# Antibody Fv mutants against 7,8-dihydroneopterin aldolase

The target is 7,8-dihydroneopterin aldolase, a folate biosynthesis enzyme, from a bacterium of the Terrabacteria group. The site is a mostly helical surface with adjoining loops, where charged and polar side chains lie among hydrophobic ones.

Target sequence: MIFGRNLILMERVIFLDSIILKSIKLHGYHGVLPIERENGQTFKIDVELFLDLKKAGESDNLEDTVDYSKVYDIVKRINETNKFRLIERFAHVISQEIMSTYKEVQEVIVSIRKPQAPVKGKFKWMGVKIKRSRNEA

Starting Fv: VH: QVQLVQSGAEVKKPGASVKVSCKAFGYTFTDFVIHWVRQAPGQGLEWVGWIFPDSGTTRYAQKFQGRVTMTRDTSISTAYMELSRLRSDDTAVYYCARRHPESVFGGLAYWGQGTMVTVSS VL: DIQMTQSPSSVSASVGDRVTIACQASQSIIYYLNWYQQRPGKAPQLLIYKASNLQSGVPSRFSGSGSGTDFTLTINSLQPEDFATYYCQQYWDDTSTFGGGTKLEIK

Co-folded model of the target and the binder:
């Protein structure tokens, strides 16, 4: 393998820049409980996209980066046209859509938090955090 | 297995309204957005809007804002499109279609047979 | 609304030919472009979704490419059943628009 010449080839991207959307607030009806599916709740969604931002930083051209307003629109559309049972599925679908849309994105992290479950005072919130990388097989 | 069955042809006078139905079979009706697309005789396809049957959320093409209303009845798995203040240039075949199961931005994978709406005096 | 300009409006070709149909968006739609085939008197059928993904059951002679504003549908080795009208559709913003169509006729 692995040291010497192969180290350079085996080192994927060691360090990538990222674009961060933090605490996207959307009302949605995801969940397994009837009250969640009938009344909905406000989900907080974080999305972090890992890509090389050097070209955009040098060129100052929007075409050389990922427009985060478009990323927001993707998340919003998924939220309003689906009613997932699992927030794991919600996060997975977000990650797959972003990765299939932006070929330059090497990795995405999606976190979804939902407000306190209808279990009194047990949690401040609960959620999922998933990571998807382009070279996962 | 997925099938969308639309109501029959309609003949209307200018100024009237028409309501076209689209009954869904072979899947959970509330899981997928239903689109409406029309095609005037000899013309191309024109998107009218969509409805998400579970929430009733809609989006309409700007051209139809104020004249179109999309609704549904989840108890009979049926979507509706109503177009008001009809004009002769609303004469078209109106299709309902369901989105691709893999993506909300994916194409319209399943189509109804179409409903001819004729607007004439 | 995002305008979709499709070219050519018609094309005559022979069985076995390679045909290319272009679609241009008035602003970037990234990859959110779909292609449809419509035979006379029939509802449209999805061929390609999100620029390059082949719909299940569609022959591999169909392919899509492009991103941003410029997209292409290619039919390799044209077959008799491919004579139809082809439409592109963007579905990026809150609304959707179709191209004007390309009628593919047998020579």
């Amino acid at each position: 393998m692995i040291f010497g010449r192969n180290l350079i080839l085996m080192e994927r991207v060691i360090f990538l820049d990222s674009i961060i959307l933090k605490s996207i607030k959307l009302h949605g009806y995801h969940g397994v409980l009837p009250i969640e599916r009938e009344n909905g709740q406000t989900f907080k969604i974080d999305v972090e996209l890992f890509l090389d931002l050097k070209k955009a930083g040098e060129s100052d051209n929007l075409e050389d980066t990922v427009d985060y307003s478009k990323v927001y629109d993707i998340v919003k559309r998924i939220n309003e046209t689906n009613k997932f049972r699992l927030i794991e599925r919600f996060a997975h679908v977000i990650s797959q859509e972003i990765m299939s849309t932006y070929k330059e994105v090497q990795e995405v992290i999606v976190s979804i938090r939902k407000p306190q479950a209808p279990v009194k005072g047990k949690f401040k919130w609960m959620g999922v955090k998933i990571k998807r990388s382009r070279n996962e097989a | 297995q997925v099938q969308l069955v639309q109501s029959g042809a309609e003949v209307k006078k200018p100024g009237a309204s028409v309501k076209v139905s689209c009954k869904a079979f072979g899947y959970t009706f509330t899981d997928f957005v239903i689109h409406w697309v029309r095609q005037a005789p000899g013309q191309g396809l024109e998107w009218v809007g969509w409805i998400f049957p579970d929430s009733g959320t809609t989006r309409y093409a700007q051209k139809f804002q104020g004249r179109v209303t999309m609704t549904r009845d989840t108890s009979i798995s049926t979507a509706y499109m109503e177009l008001s203040r009809l004009r002769s240039d609303d004469t078209a075949v109106y299709y309902c279609a369901r989105r691709h199961p893999e993506s909300v931005f994916g194409g319209l994978a399943y189509w109804g047979q179409g409903t001819m709406v004729t607007v004439s005096s | 609304d995002i305008q979709m300009t499709q070219s050519p409006s018609s094309v005559s070709a022979s069985v076995g030919d390679r045909v290319t149909i272009a679609c241009q968006a008035s602003q970037s739609i990234i990859y959110y472009l779909n292609w449809y085939q419509q035979r006379p008197g029939k509802a449209p059928q999805l061929l390609i979704y999100k620029a390059s993904n082949l719909q299940s059951g569609v022959p591999s002679r169909f392919s899509g490419s492009g991103s941003g504003t410029d997209f292409t549908l290619t039919i390799n080795s044209l077959q008799p059943e491919d004579f139809a009208t082809y439409y592109c559709q963007q579905y990026w913003d809150d609304t959707s628009t179709f191209g004007g169509g390309t009628k593919l006729e047998i020579k």

All structures here are predicted, and every outcome is computed from them rather than measured. Binder residues carry the label VH or VL, and residues without a chain label belong to the target. Numbering runs sequentially along each chain instead of following an antibody scheme. Each mutant is made from, and compared with, the current lead, meaning the best design up to that point.

## 1. VL Y to R at position 31

Changing Y to R at position 31 of VL gives a better predicted binder, which becomes the current lead. In CDR-L1, the tyrosine rests against target T101 and K103. Arginine keeps the T101 contact but brings its positive charge close to K103, so the local chemistry does not explain the gain. The benefit may lie elsewhere, as VH W50 now touches E80 and VL Y32 packs against E97.

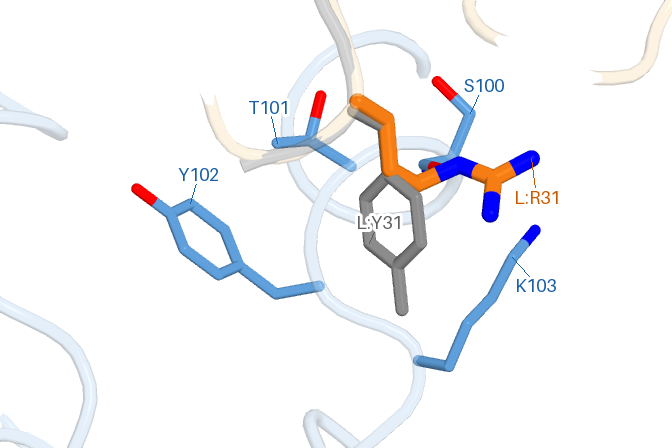
VL Y to R at position 31, with the old side chain in gray, the new one in orange, and target S100, T101, Y102 and K103 in blue. In every panel, a dashed line is a polar contact in that particular model; some don't hold up in repeat predictions, and the text doesn't count them.

## 2. VH F to T at position 52

With F to T at position 52 of VH, the mutant comes out far behind in the prediction, and the lead is unchanged. The CDR-H2 phenylalanine covers target T81 and N82, where a helix gives way to a loop. With threonine, the Fv cannot be placed reliably on the target, so there are no new contacts to read. A small polar side chain probably cannot replace the broad packing surface of the ring.

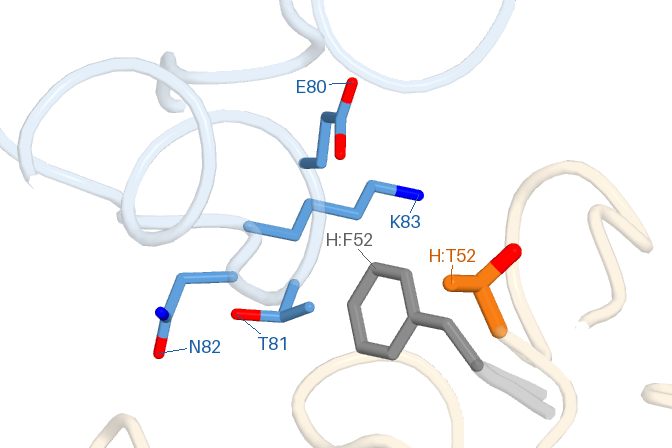
VH F to T at position 52, shown with target E80, T81, N82 and K83.

## 3. VH S to T at position 103

The mutation S to T at position 103 of VH comes out ahead in the prediction and is carried forward. This CDR-H3 serine hydrogen bonds to target E97, whereas threonine has no persistent partner on the target. Its neighbor VH V104, however, gains packing against V93 and E97, and VL R31 settles against K103. The packing of VH W50 on E80 and of VL Y32 on E97 disappears. One possible reading is that the branched threonine shapes the loop so that the valine sits better.

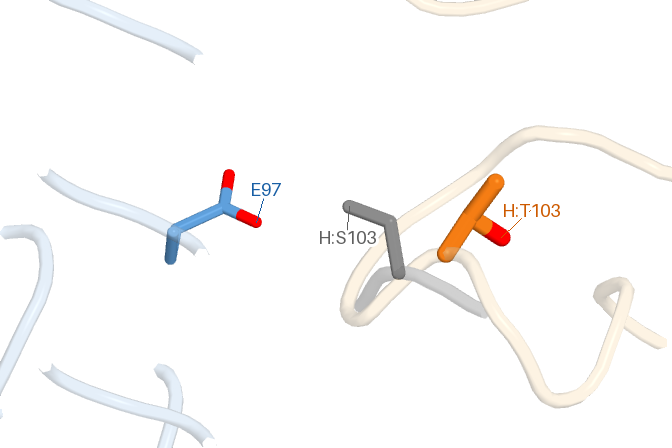
VH S to T at position 103, shown with target E97.

## 4. VH D to F at position 54

D to F at position 54 of VH comes out about level in the prediction, so the current lead keeps its aspartate. That CDR-H2 residue lies against target K83 and forms a salt bridge with it. Phenylalanine gives up the charge pair, still touches K83, and reaches Y29 and R37, while VL W92 loses contact with I74. The wider packing seems to roughly offset the losses.

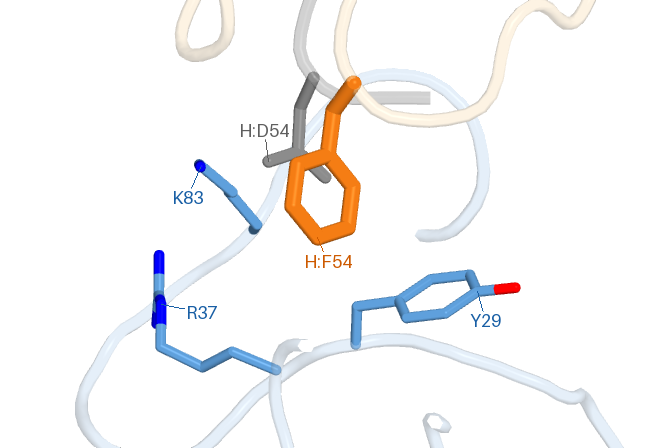
VH D to F at position 54, shown with target Y29, R37 and K83.

## 5. VL D to Y at position 94

Predicted binding is essentially unchanged by D to Y at position 94 of VL, and the mutation is not kept. The CDR-L3 aspartate has mixed surroundings, pairing with target R77 but sitting near the negative E80. Tyrosine packs against both and hydrogen bonds to E80, and VH R59 is no longer close to K76. Losing a salt bridge may cancel what is gained in packing and reduced repulsion.

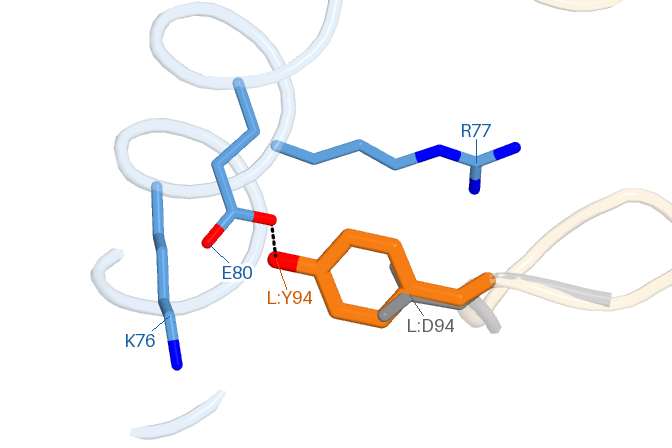
VL D to Y at position 94, shown with target K76, R77 and E80.

## 6. VL D to W at position 93

The mutant with D to W at position 93 of VL is a far poorer predicted binder and is set aside. Either residue at this CDR-L3 position bonds to target R77 through its backbone, and tryptophan adds contact with D73. However, the adjacent VL W92 loses its own backbone hydrogen bond to R77, and VL R31 no longer packs against K103. The bulky ring may disturb the loop, though these changes only partly explain so large a drop.

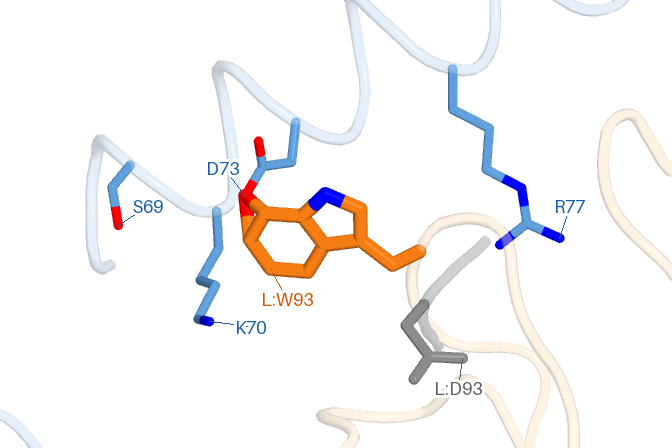
VL D to W at position 93, shown with target S69, K70, D73 and R77.

## 7. VH F to T at position 105

F to T at position 105 of VH falls behind in the prediction, and phenylalanine stays. In the current lead, this CDR-H3 ring lies across target R77, I78 and E97. Threonine reaches only R77. It is probably too short to cover the hydrophobic I78 and the nonpolar part of the E97 side chain.

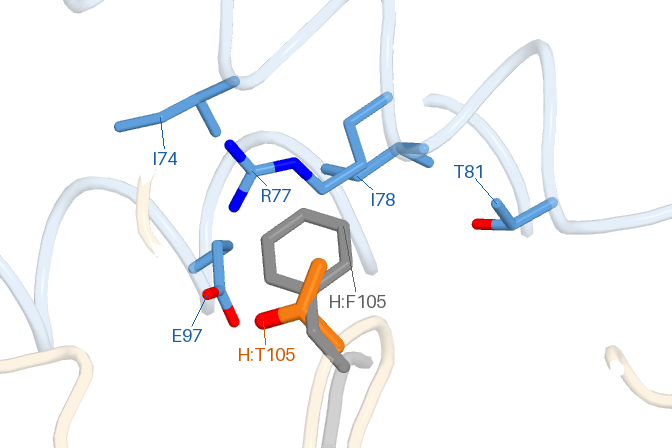
VH F to T at position 105, shown with target I74, R77, I78, T81 and E97.

## 8. VL W to D at position 92

Mutating W to D at position 92 of VL makes a poorer predicted binder, leaving the lead as it is. The CDR-L3 tryptophan leans on target K70 and I74, and its backbone bonds to R77. Aspartate trades these for a salt bridge with K70. VL I30 also picks up K70, while VL R31 loses a hydrogen bond to the S100 backbone. A surface charge pair, competing with water, appears to be worth less than the contacts it replaces.

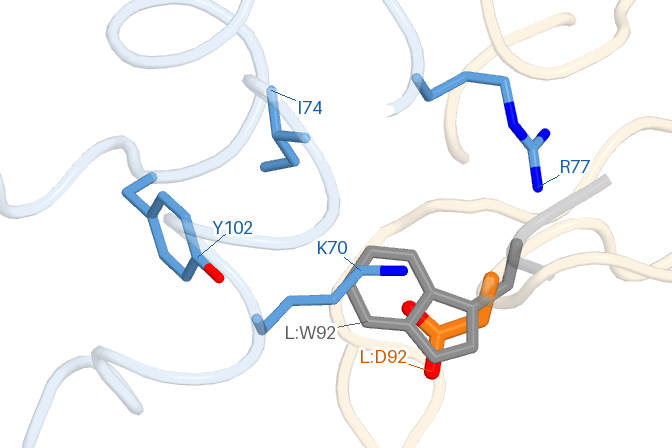
VL W to D at position 92, shown with target K70, I74, R77 and Y102.

## 9. VL R to N at position 31

With R to N at position 31 of VL, the mutant comes out ahead in the prediction and takes over as the current lead. Arginine here bonds to the backbone of target S100 and packs against T101 and K103, but shares the positive charge of K103. Asparagine retains only the S100 bond. VL K50 gains packing on S100, while VL Y32 and VL W92 lose touch with I74. Keeping the hydrogen bond without the repulsion plausibly outweighs the lost packing.

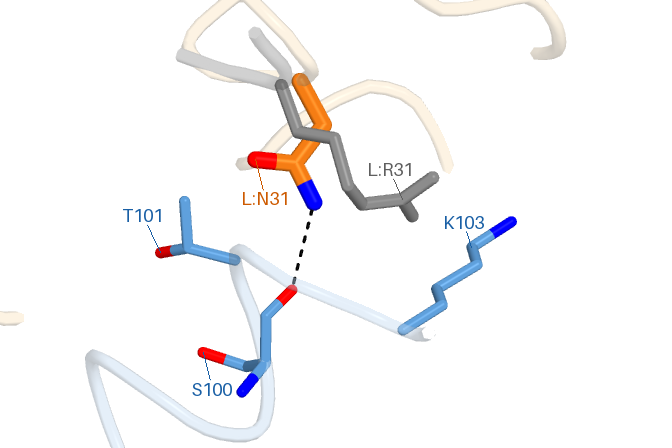
VL R to N at position 31, shown with target S100, T101 and K103.

## 10. VH D to F at position 54

On the new lead, D to F at position 54 of VH is neither a better nor a poorer predicted binder, and it is not adopted. The ring again exchanges the salt bridge to target K83 for packing across Y29, R37 and K83. This time VH D31 pairs with K83 instead, and VL D94 loses its packing on R77. The position seems to accept either charge pairing or aromatic contact.

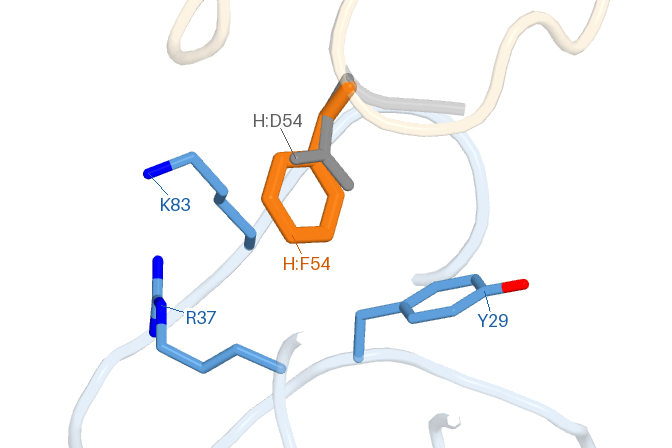
VH D to F at position 54, with target Y29, R37 and K83 drawn.

## 11. VL Y to R at position 32

The prediction puts Y to R at position 32 of VL far behind the current lead, which keeps its tyrosine. This CDR-L1 residue hydrogen bonds to target E97 and T101 and also rests against T101. The arginine mutant yields no trustworthy model of the complex. Although arginine could in principle pair with E97, the result suggests that this spot depends on a rigid ring with a well-placed hydroxyl.

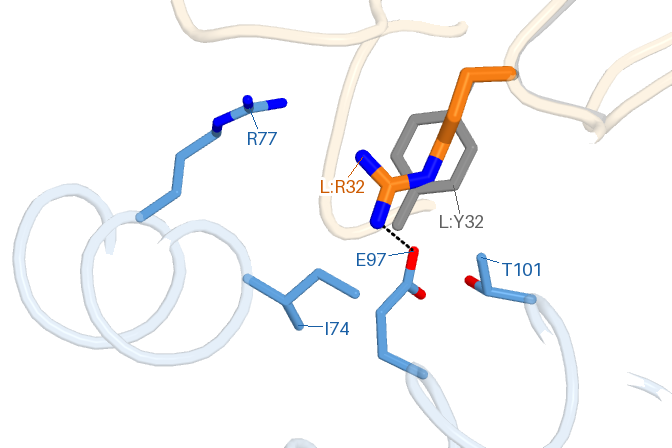
VL Y to R at position 32, shown with target I74, R77, E97 and T101.

## 12. VH R to E at position 59

R to E at position 59 of VH produces a much poorer predicted binder and is dropped. The CDR-H2 arginine forms a salt bridge with target E80, despite lying near the positive K76. Glutamate finds no lasting contact, even with K76, and VL D94 stops packing against R77. The pairing with E80 probably matters more than any repulsion from K76.

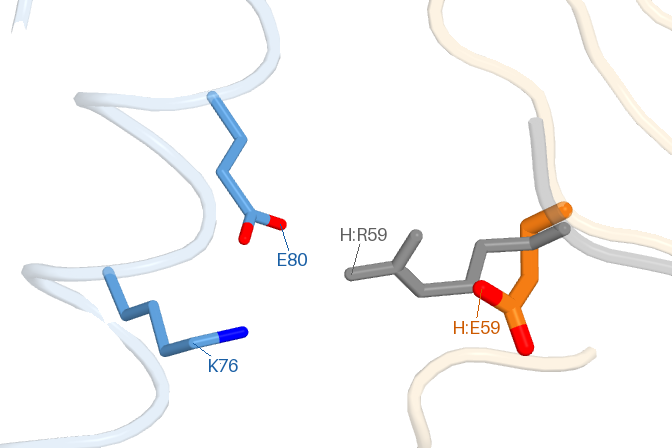
VH R to E at position 59, shown with target K76 and E80.

## 13. VL D to F at position 94

The mutant carrying D to F at position 94 of VL roughly ties with the current lead in the prediction and does not replace it. Aspartate in this lead lies against target R77, close to the like charge of E80. Phenylalanine spreads over D73, I74 and R77. The backbones of VL Y91 and VL W92 lose their bonds to R77, the latter bonding to K70 instead, and VH R59 is no longer near K76. Extra packing and lost hydrogen bonds appear to balance.

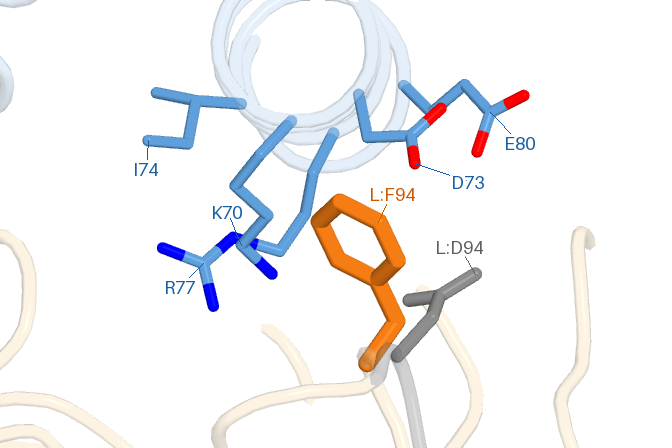
VL D to F at position 94, shown with target K70, D73, I74, R77 and E80.

## 14. VL N to T at position 31

N to T at position 31 of VL comes out behind in the prediction, so asparagine is retained. The hydrogen bond to the backbone of target S100 is lost, and threonine makes no stable contact in its place. VL K50 also loses its packing on S100, although VL W92 regains I74. Being neutral and polar is apparently not enough, as threonine may lack the reach for this bond.

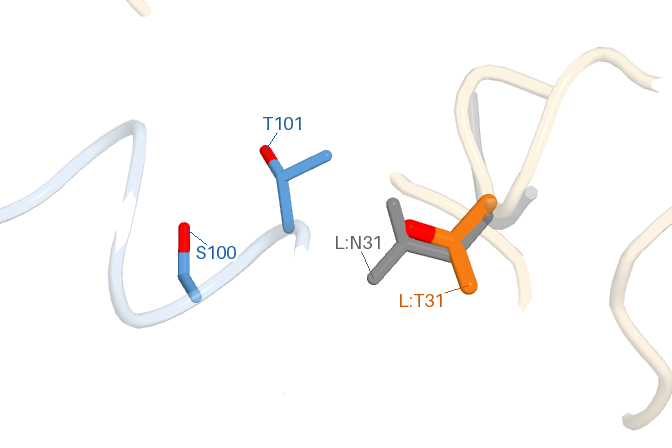
VL N to T at position 31, shown with target S100 and T101.

## 15. VL W to D at position 92

Made on the current lead, W to D at position 92 of VL gives a far poorer predicted binder and is not kept. Aspartate again forms a salt bridge with target K70, at the expense of packing on K70 and the backbone bond to R77. New contacts link VH T103 to E97, VL I30 to K70 and VL Y91 to R77. Meanwhile VH V104 leaves V93, VH F105 leaves I78, and VL Y32 loses its bond to E97. This disruption across both chains may explain why the penalty exceeds that of mutant 8.

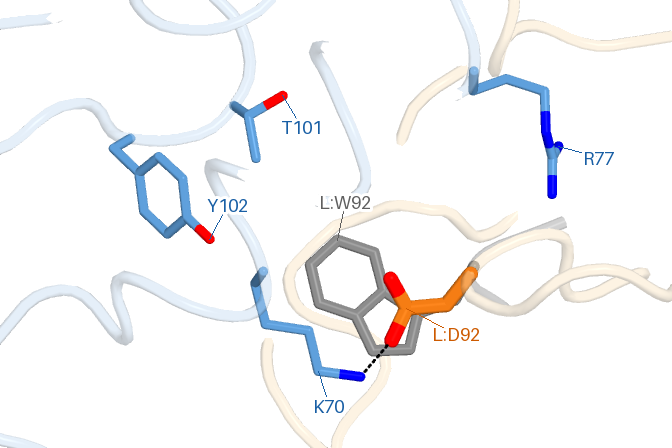
VL W to D at position 92, shown with target K70, R77, T101 and Y102.

## 16. VH R to A at position 99

Changing R to A at position 99 of VH leaves the mutant behind in the prediction, and the lead stands. The CDR-H3 arginine hydrogen bonds to target N82. Alanine, with neither the length nor a side-chain donor, makes no consistent contact. The missing bond is the likely cause.

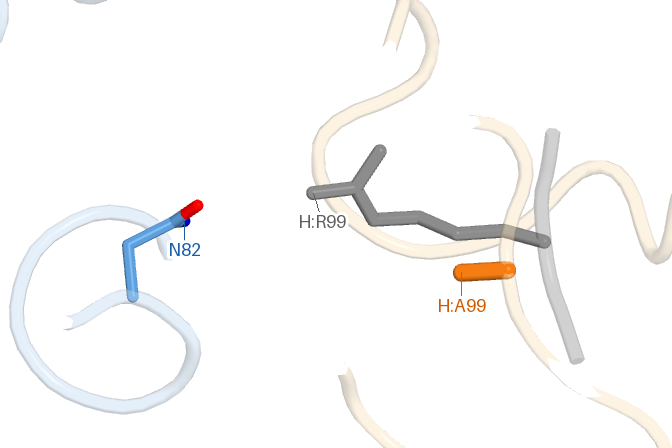
VH R to A at position 99, shown with target N82.

## The best design and what the predictions favor

The best design of the series is mutant 9, a far better predicted binder than the starting Fv, with a confidently modelled interface. It differs from the start by S to T at position 103 of VH and Y to N at position 31 of VL.

Final Fv: VH: QVQLVQSGAEVKKPGASVKVSCKAFGYTFTDFVIHWVRQAPGQGLEWVGWIFPDSGTTRYAQKFQGRVTMTRDTSISTAYMELSRLRSDDTAVYYCARRHPETVFGGLAYWGQGTMVTVSS VL: DIQMTQSPSSVSASVGDRVTIACQASQSIINYLNWYQQRPGKAPQLLIYKASNLQSGVPSRFSGSGSGTDFTLTINSLQPEDFATYYCQQYWDDTSTFGGGTKLEIK

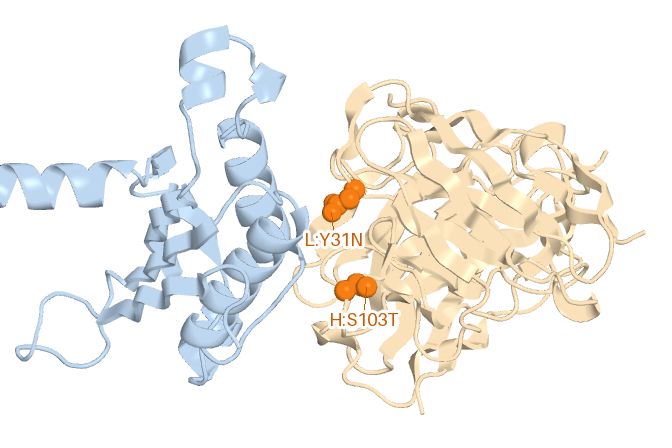
The whole final complex, with the target in pale blue, the binder in pale orange, and the side chains that differ from the start as orange spheres.

The predictions favor an interface carried by aromatic side chains: VH F52 over target E80, T81 and N82, VH F105 across R77, I78 and E97, VL Y32 at E97 and T101, and VL W92 against K70. Around these, they favor polar groups with the reach to meet a specific partner, namely VH R59 for E80, VH R99 for N82, and a neutral VL N31 for the S100 backbone. Threonine is preferred to serine at VH 103, perhaps because it helps VH V104 pack. VH 54 and VL 94 are more permissive, doing about equally well with aspartate or the aromatic residues tried.

The changes to avoid are small polar or charged replacements for the key rings, charge reversal at VH 59, truncation at VH 99, threonine at VL 31, and a bulky tryptophan at VL 93. In these models, a new salt bridge or extra packing has to be weighed against the neighboring contacts it displaces.